Biochemist: The target is a Stage 0 sporulation protein A homolog from Eubacteriales, possibly just one domain of it: MRNMSYGVKKKKILIIEDDPVLNQGICLTLGRAEYEIEKAFCLEEARSRYKKESFDLVLLDFNLPDGSGYDFLKEIRQESKESILILTTNDLEIDMIKALGLRVDDYVTKPFSLMVLRARVEALLRCSSMDRRQEID

The starting design is an 82-residue minibinder: SFFLKRELLRILKAARKTIAKISSFTEQQRANSNVPADVLLERFLATSDKAEMEEIVAQAKEYFELLKPALARSRAEDAANN

The two are predicted to dock like this:
């Protein structure tokens, strides 16, 4: 397992989800040698983690106990370059985000399959790396 | 590590039983809640590193501990919604 990630910098993922079973379930489903995963269970914790380090991907649930994930999205999109995947309960939230000009990279609507989520995460992290590498020359 | 495998299987069996009892889970939530057991067992069988095996058992224990209050909450909600 570790040999597969040799010479490749680990991707950092922040999971923001208040349901502890779902949060840990996502973490374990994504838990590979290629990833470093930080968890946040509320907005306050998400802000603290985000200030402390850089992330390649943020998984953001909009329904959090201390506020809306939308407020966090607005905060980080001012200067952020990381990929953002939204966990949402309905497509209207995504339509509003797009209408307000806030960029998100993907979303899944609850209820969703963890295996589908894993596949989308892997695709986002692969595409982002390829885009950045094309600019080296 | 026969002992670690036996312990893992015991924890995962208890977790699956607990998930089956959480009546408030939708079909998709129940399916999602069982995915970690599959992933952890697959990782366990794929490694010969004892430190990794121990980490997987610890992850299984931690996950199982999260399911217990989820079951308790579901039972309290069922009683309230009676």
């Amino acid at each position: 397992m570790r040999n597969m990630s040799y010479g490749v910098k680990k991707k950092k993922i922040l999971i923001i989800e208040d349901d502890p079973v779902l949060n840990q379930g996502i973490c374990l489903t994504l838990g590979r040698a290629e990833y470093e995963i930080e968890k946040a269970f509320c907005l306050e914790e998400a802000r603290s983690r985000y200030k402390k380090e850089s992330f390649d991907l943020v998984l953001l649930d909009f329904n959090l106990p201390d506020g809306s994930g939308y407020d966090f999205l607005k905060e980080i999109r001012q200067e952020s370059k990381e990929s953002i995947l939204i966990l949402t309960t309905n497509d209207l939230e995504i339509d509003m985000i797009k209408a307000l000009g806030l960029r998100v990279d993907d979303y899944v609507t609850k209820p969703f399959s963890l295996m589908v989520l894993r596949a989308r995460v892997e695709a986002l992290l692969r595409c982002s790396s390829m885009d950045r590498r094309q600019e080296i020359d | 590590s026969f002992f670690l495998k036996r312990e893992l299987l015991r924890i995962l069996k208890a977790a699956r039983k607990t998930i089956a009892k959480i009546s408030s889970f939708t079909e998709q939530q129940r399916a999602n809640s069982n995915v970690p057991a599959d992933v952890l067992l697959e990782r366990f069988l794929a490694t010969s590193d004892k430190a990794e095996m121990e980490e997987i058992v610890a992850q299984a224990k931690e996950y199982f501990e999260l399911l217990k209050p989820a079951l308790a909450r579901s039972r309290a909600e069922d009683a309230a919604n009676n």

How does it sit on the target?

Structural biologist: Every structure and binding change here comes from computation, with nothing measured. On the binder's second helix, Q28 lies against target P111, F112 and S113, and N32 hydrogen-bonds to the backbone of F112 and L114. Binder V35 meets target T29, P36 meets G25 and L28, and L40 also rests on L28. From the third helix, Q59 reaches target L28, Y63 covers V21, Q24 and L28, L66 touches P20 and Q24, and L67 touches V21.

Biochemist: Each candidate is compared with the parent, the best design so far. What does A70D do?

Structural biologist: It scores far below the parent. A70, on the third helix, only grazes target V21, and with aspartate there is no reliable pose. A negative charge may be unwelcome near that valine and the target's acidic D19.

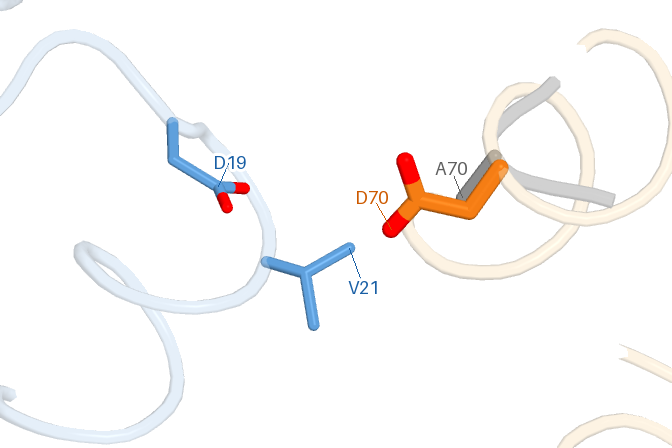
A70D beside target D19 and V21, with the old side chain gray, the new one orange and target residues blue. Only one of the repeated predictions is pictured each time, with dashes for its possible hydrogen bonds; a bond that most other predictions lack is treated as absent in the text.

Biochemist: And Q59L, on the same helix?

Structural biologist: The predicted effect is negative. Leucine touches target L28 just as glutamine does, so the contacts don't explain the loss.

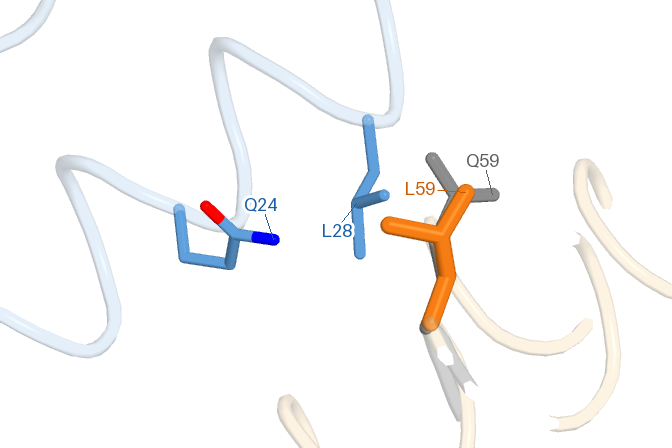
Q59L with target Q24 and L28.

Biochemist: What about Q29E, on the second helix?

Structural biologist: The modelled interface deteriorates sharply. Q29 has no consistent target partner, yet glutamate leaves the binder's placement uncertain. Repulsion from target D19 is possible, though no contact demonstrates it.

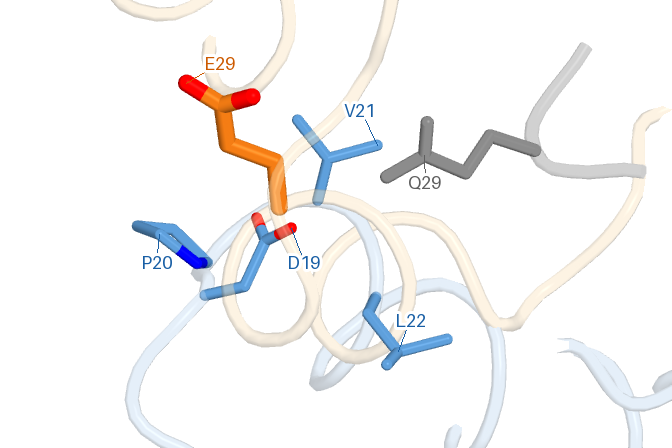
Q29E laid onto the parent's pose, with target D19, P20, V21 and L22.

Biochemist: How does A70R fare?

Structural biologist: It scores above the parent and replaces it. Arginine lies against target V21, which alanine hardly reaches, and binder V35 gains contact with target M115. The long side chain probably covers the valine while bringing positive charge toward D19, though this pose has no salt bridge there.

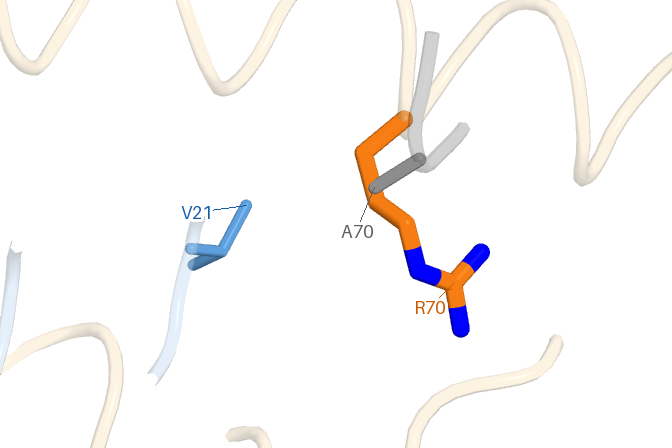
A70R with target V21.

Biochemist: With R70 carried forward, what does R70K give?

Structural biologist: A negative predicted effect. Lysine keeps the V21 contact and forms a salt bridge with target D19, while binder V39 loses a contact it makes with target T29 in the parent. Positive charge alone seems insufficient, and arginine's longer reach or flat tip may matter.

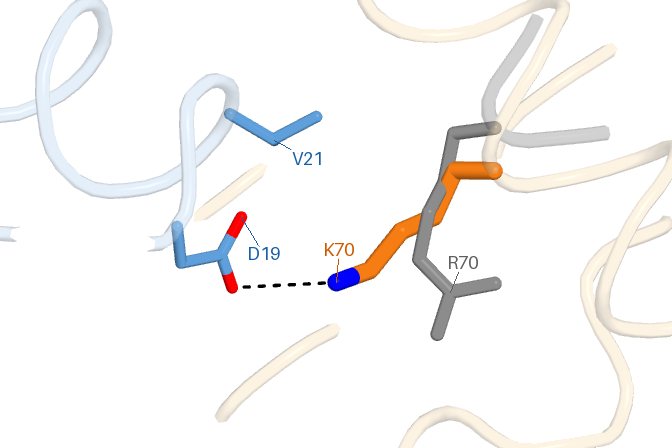
R70K with target D19 and V21.

Biochemist: What happens with Y63R?

Structural biologist: The candidate scores far below the parent. Tyrosine spans target V21, Q24 and L28, whereas arginine yields no dependable pose. A flexible, charged side chain is probably a poor substitute for a broad ring on this largely nonpolar patch.

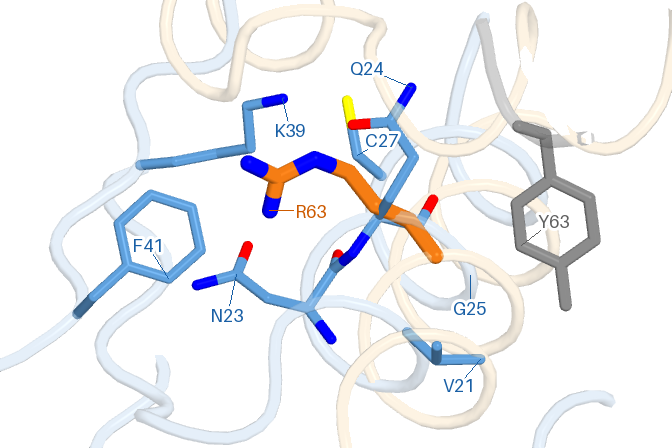
Y63R laid onto the parent's pose, with target residues including V21, Q24 and G25.

Biochemist: And L67E, one turn along?

Structural biologist: The predicted effect is strongly negative. Leucine contacts target V21 in the starting design, and with glutamate the complex cannot be placed with confidence. The swap likely trades nonpolar cover for a charge uncomfortably near target D19.

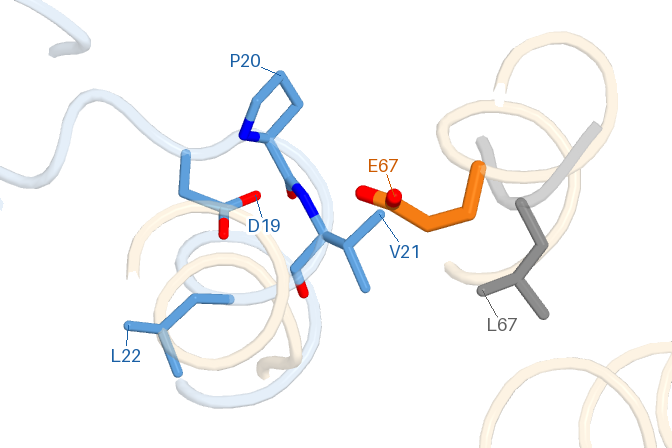
L67E laid onto the parent's pose, with target D19, P20, V21 and L22.

Biochemist: How does Y63M compare?

Structural biologist: The modelled interface deteriorates greatly. Methionine retains target Q24 and L28 but loses V21, and a new salt bridge from binder R70 to target D19 does not compensate. With both arginine and methionine falling short, the ring's breadth seems to matter beyond simple hydrophobicity.

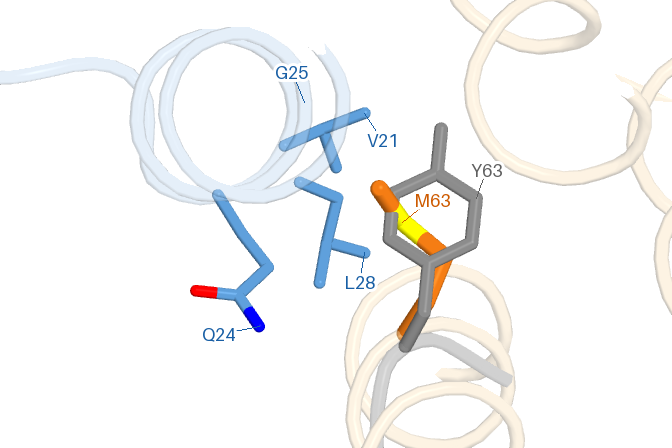
Y63M with target V21, Q24, G25 and L28.

Biochemist: What does R43E do on the second helix?

Structural biologist: It scores far below the parent. R43 only brushes target G31, yet reversing its charge leaves no trustworthy pose. So faint a contact doesn't account for the result.

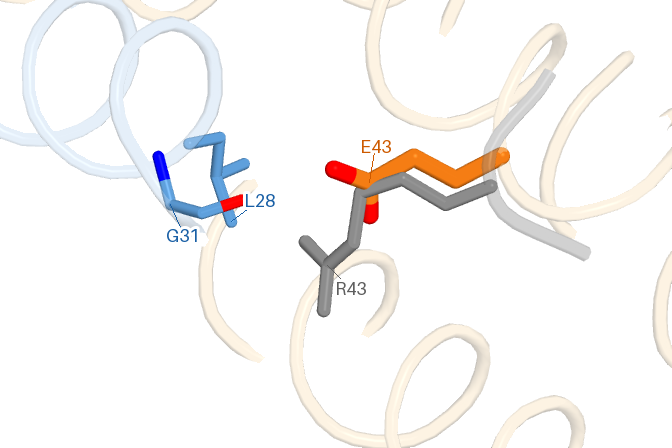
R43E laid onto the parent's pose, with target L28 and G31.

Biochemist: And L66E?

Structural biologist: The predicted effect is large and negative. Leucine rests on target P20 and Q24, while the glutamate variant has no well-defined placement. Pressing a carboxylate against a proline ring probably costs it water without supplying a partner.

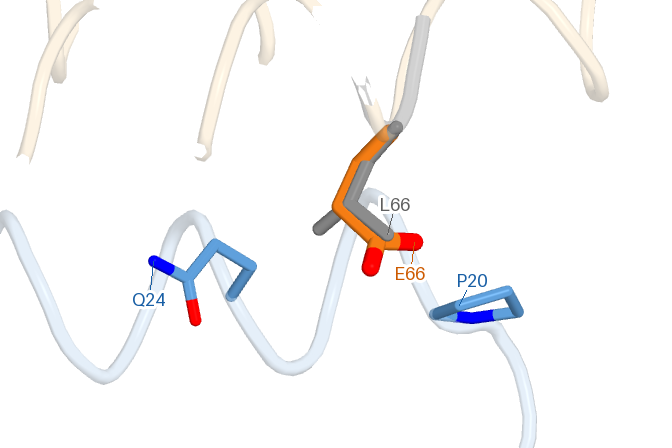
L66E with target P20 and Q24.

Biochemist: What comes of Q28A?

Structural biologist: It scores about level with the parent, which stays. In the parent, binder Q28 touches target P111 and F112 and hydrogen-bonds to the F112 backbone. Alanine keeps only P111, so the glutamine's other interactions appear dispensable.

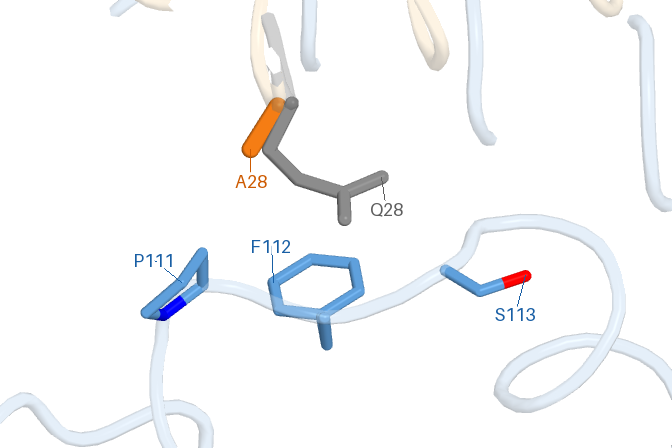
Q28A with target P111, F112 and S113.

Biochemist: What about N32D, a turn away?

Structural biologist: Here the modelled interface deteriorates severely. Asparagine hydrogen-bonds to the backbone of target F112 and L114. Aspartate keeps the L114 bond and touches S113 and L114, but the F112 bond disappears, as does binder R70's contact with target V21. An amide can both donate and accept hydrogen bonds, whereas a carboxylate only accepts, which plausibly explains the mismatch.

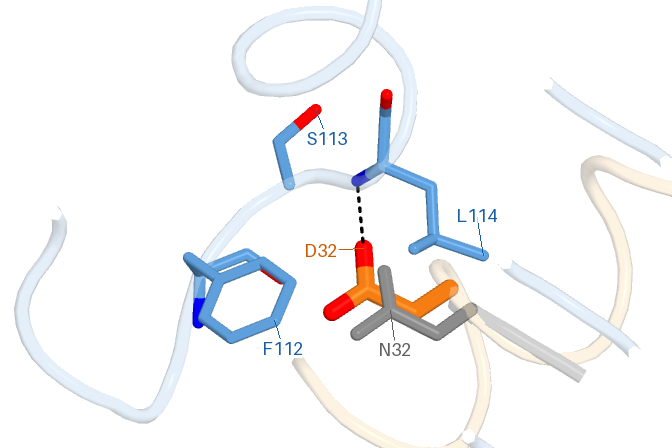
N32D with target F112, S113 and L114.

Biochemist: How does L40V score?

Structural biologist: Far below the parent. Valine still touches target L28. Binder R43 even gains contact with target G31, including a backbone hydrogen bond, and binder E62 forms a salt bridge with target K39. These gains apparently cannot make up for what may be a poorer fit against L28.

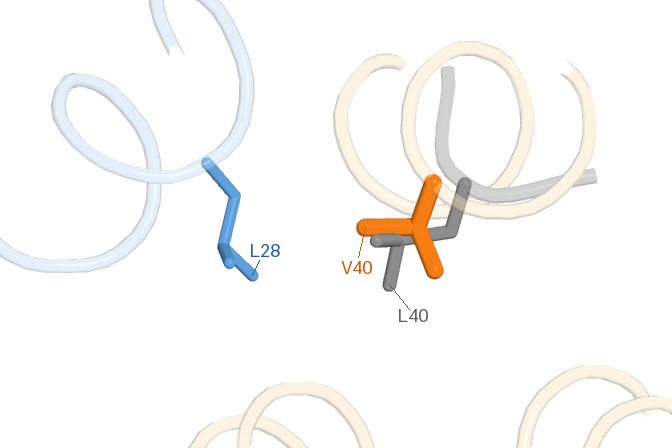
L40V with target L28.

Biochemist: And R43K, which keeps the charge?

Structural biologist: The predicted effect is strongly negative. Lysine skims target L28 and G31, where arginine skims only G31. Together with R43E, this suggests a need for arginine itself, although the contacts don't reveal why.

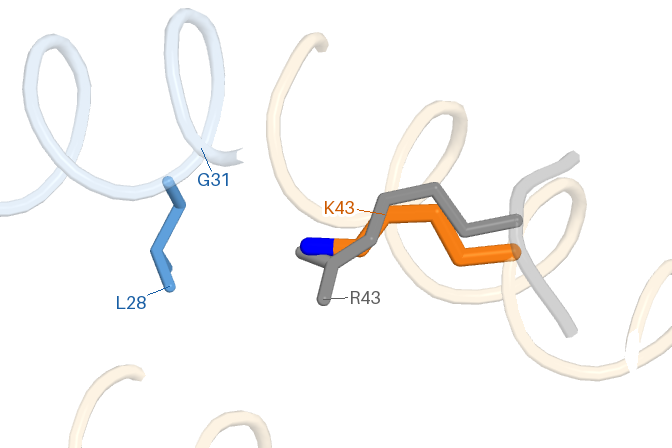
R43K with target L28 and G31.

Biochemist: What does S33V do?

Structural biologist: It scores below the parent. Serine, on the second helix, scarcely meets target V21, and valine makes fuller contact. Meanwhile binder R70 leaves V21 and forms a salt bridge with target D19. The new contact may merely replace an existing one, but the cause of the loss is unclear.

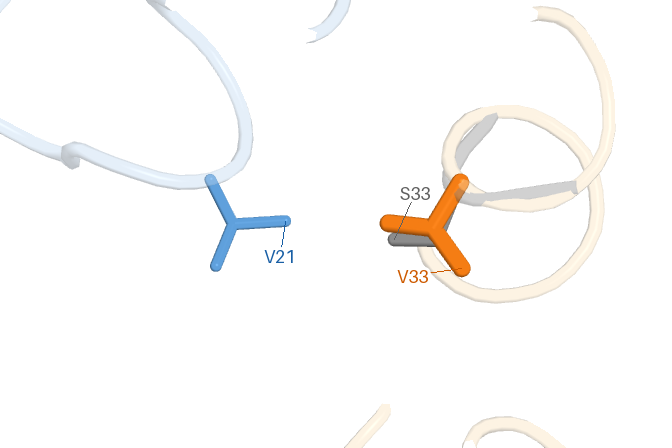
S33V with target V21.

Biochemist: What about R70I?

Structural biologist: The modelled interface deteriorates by a wide margin. Isoleucine lies against target V21 as arginine does, so touching that valine is not enough. It probably lacks the length and charge that suit a site beside target D19.

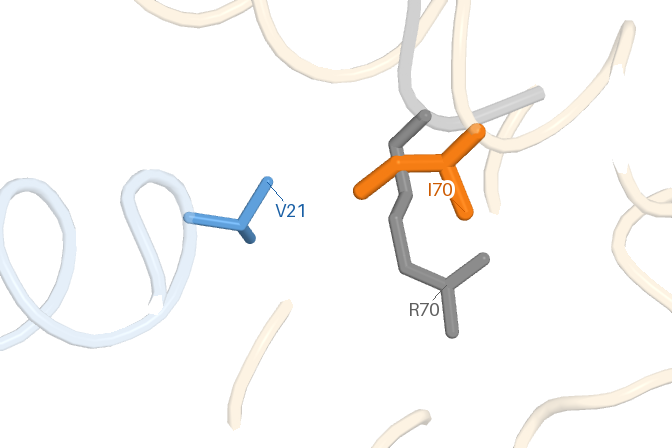
R70I with target V21.

Biochemist: And R70H?

Structural biologist: That candidate scores far below the parent. Histidine keeps the V21 contact, but binder V39 loses target T29. Histidine is shorter and mostly neutral, which fits the inference that this position favors reach combined with positive charge.

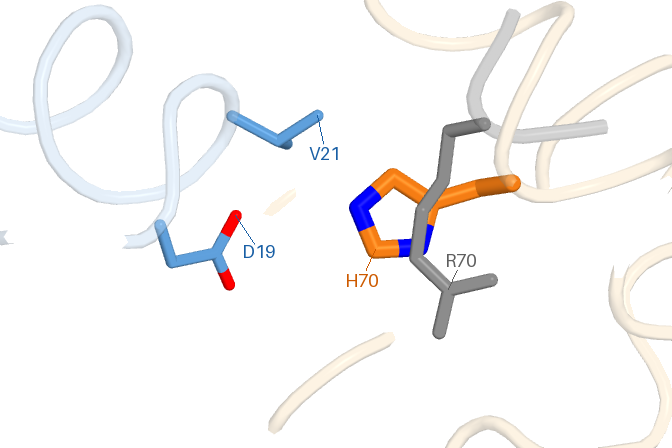
R70H with target D19 and V21.

Biochemist: How does L40H fare?

Structural biologist: Its predicted effect is heavily negative. Histidine still contacts target L28, but with a polar, flat ring. Alongside L40V, that suggests both leucine's shape and its nonpolar character count here.

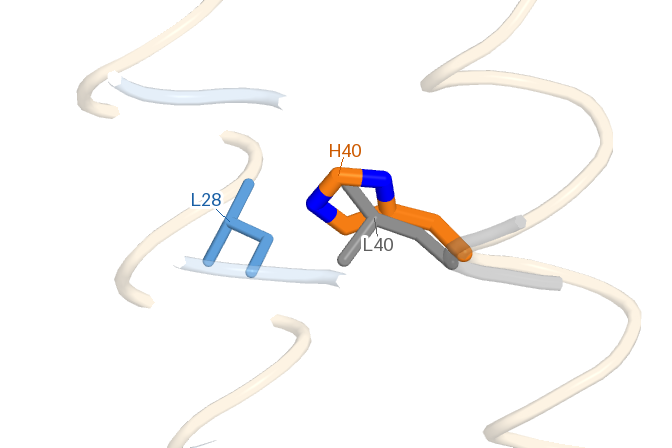
L40H with target L28, the old binder laid onto the new pose.

Biochemist: What happens with P36V?

Structural biologist: The modelled interface improves, and this candidate becomes the parent. Valine meets target G25 and L28, as proline does. Binder R70 exchanges its V21 contact for a salt bridge with target D19, and binder V35 loses target T29 and L114. Valine may fit better over the glycine, or steady the second helix by restoring a backbone NH. I hesitate to credit the salt bridge, since it also appears in candidates that score below their parent.

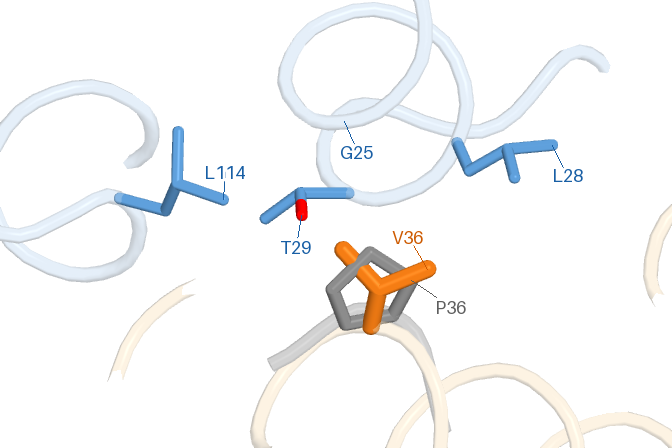
P36V with target G25, L28, T29 and L114.

Biochemist: Which design is best overall?

Structural biologist: The one carrying P36V+A70R, which scores far above the start and has a confidently predicted interface: SFFLKRELLRILKAARKTIAKISSFTEQQRANSNVVADVLLERFLATSDKAEMEEIVAQAKEYFELLKPRLARSRAEDAANN

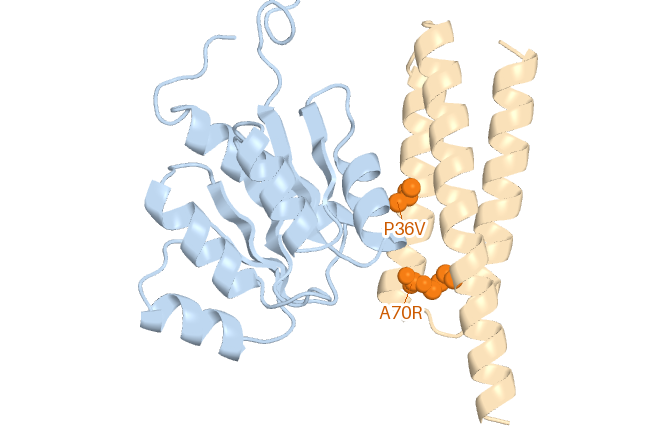
The whole final complex, with the target pale blue, the binder pale orange and the side chains changed from the start as orange spheres.

Biochemist: So what does this target want from a binder?

Structural biologist: The predictions favor well-fitted, mostly nonpolar cover over the target helix bearing P20, V21, Q24, G25 and L28. On the binder, that means a broad ring at Y63, leucine at 40 and 66, and valine over proline at 36. L67 is also preferred to glutamate, though it is not among the final design's contacts. Binder V35 and V39 extend the surface to target M115 and T29, but their roles are untested.

Around that patch, the predictions favor an amide at N32 for the backbone of target F112 and L114, arginine at 70 near target D19, and arginine retained at 43. Binder Q28 tolerates alanine.

They argue against acidic swaps at binder positions 29, 32, 43, 66, 67 and 70, and against treating lysine as equivalent to arginine. Nor do they reward hydrophobicity everywhere, since Q59 and S33 are favored over leucine and valine. An extra contact or salt bridge is not, by itself, a sign of stronger predicted binding.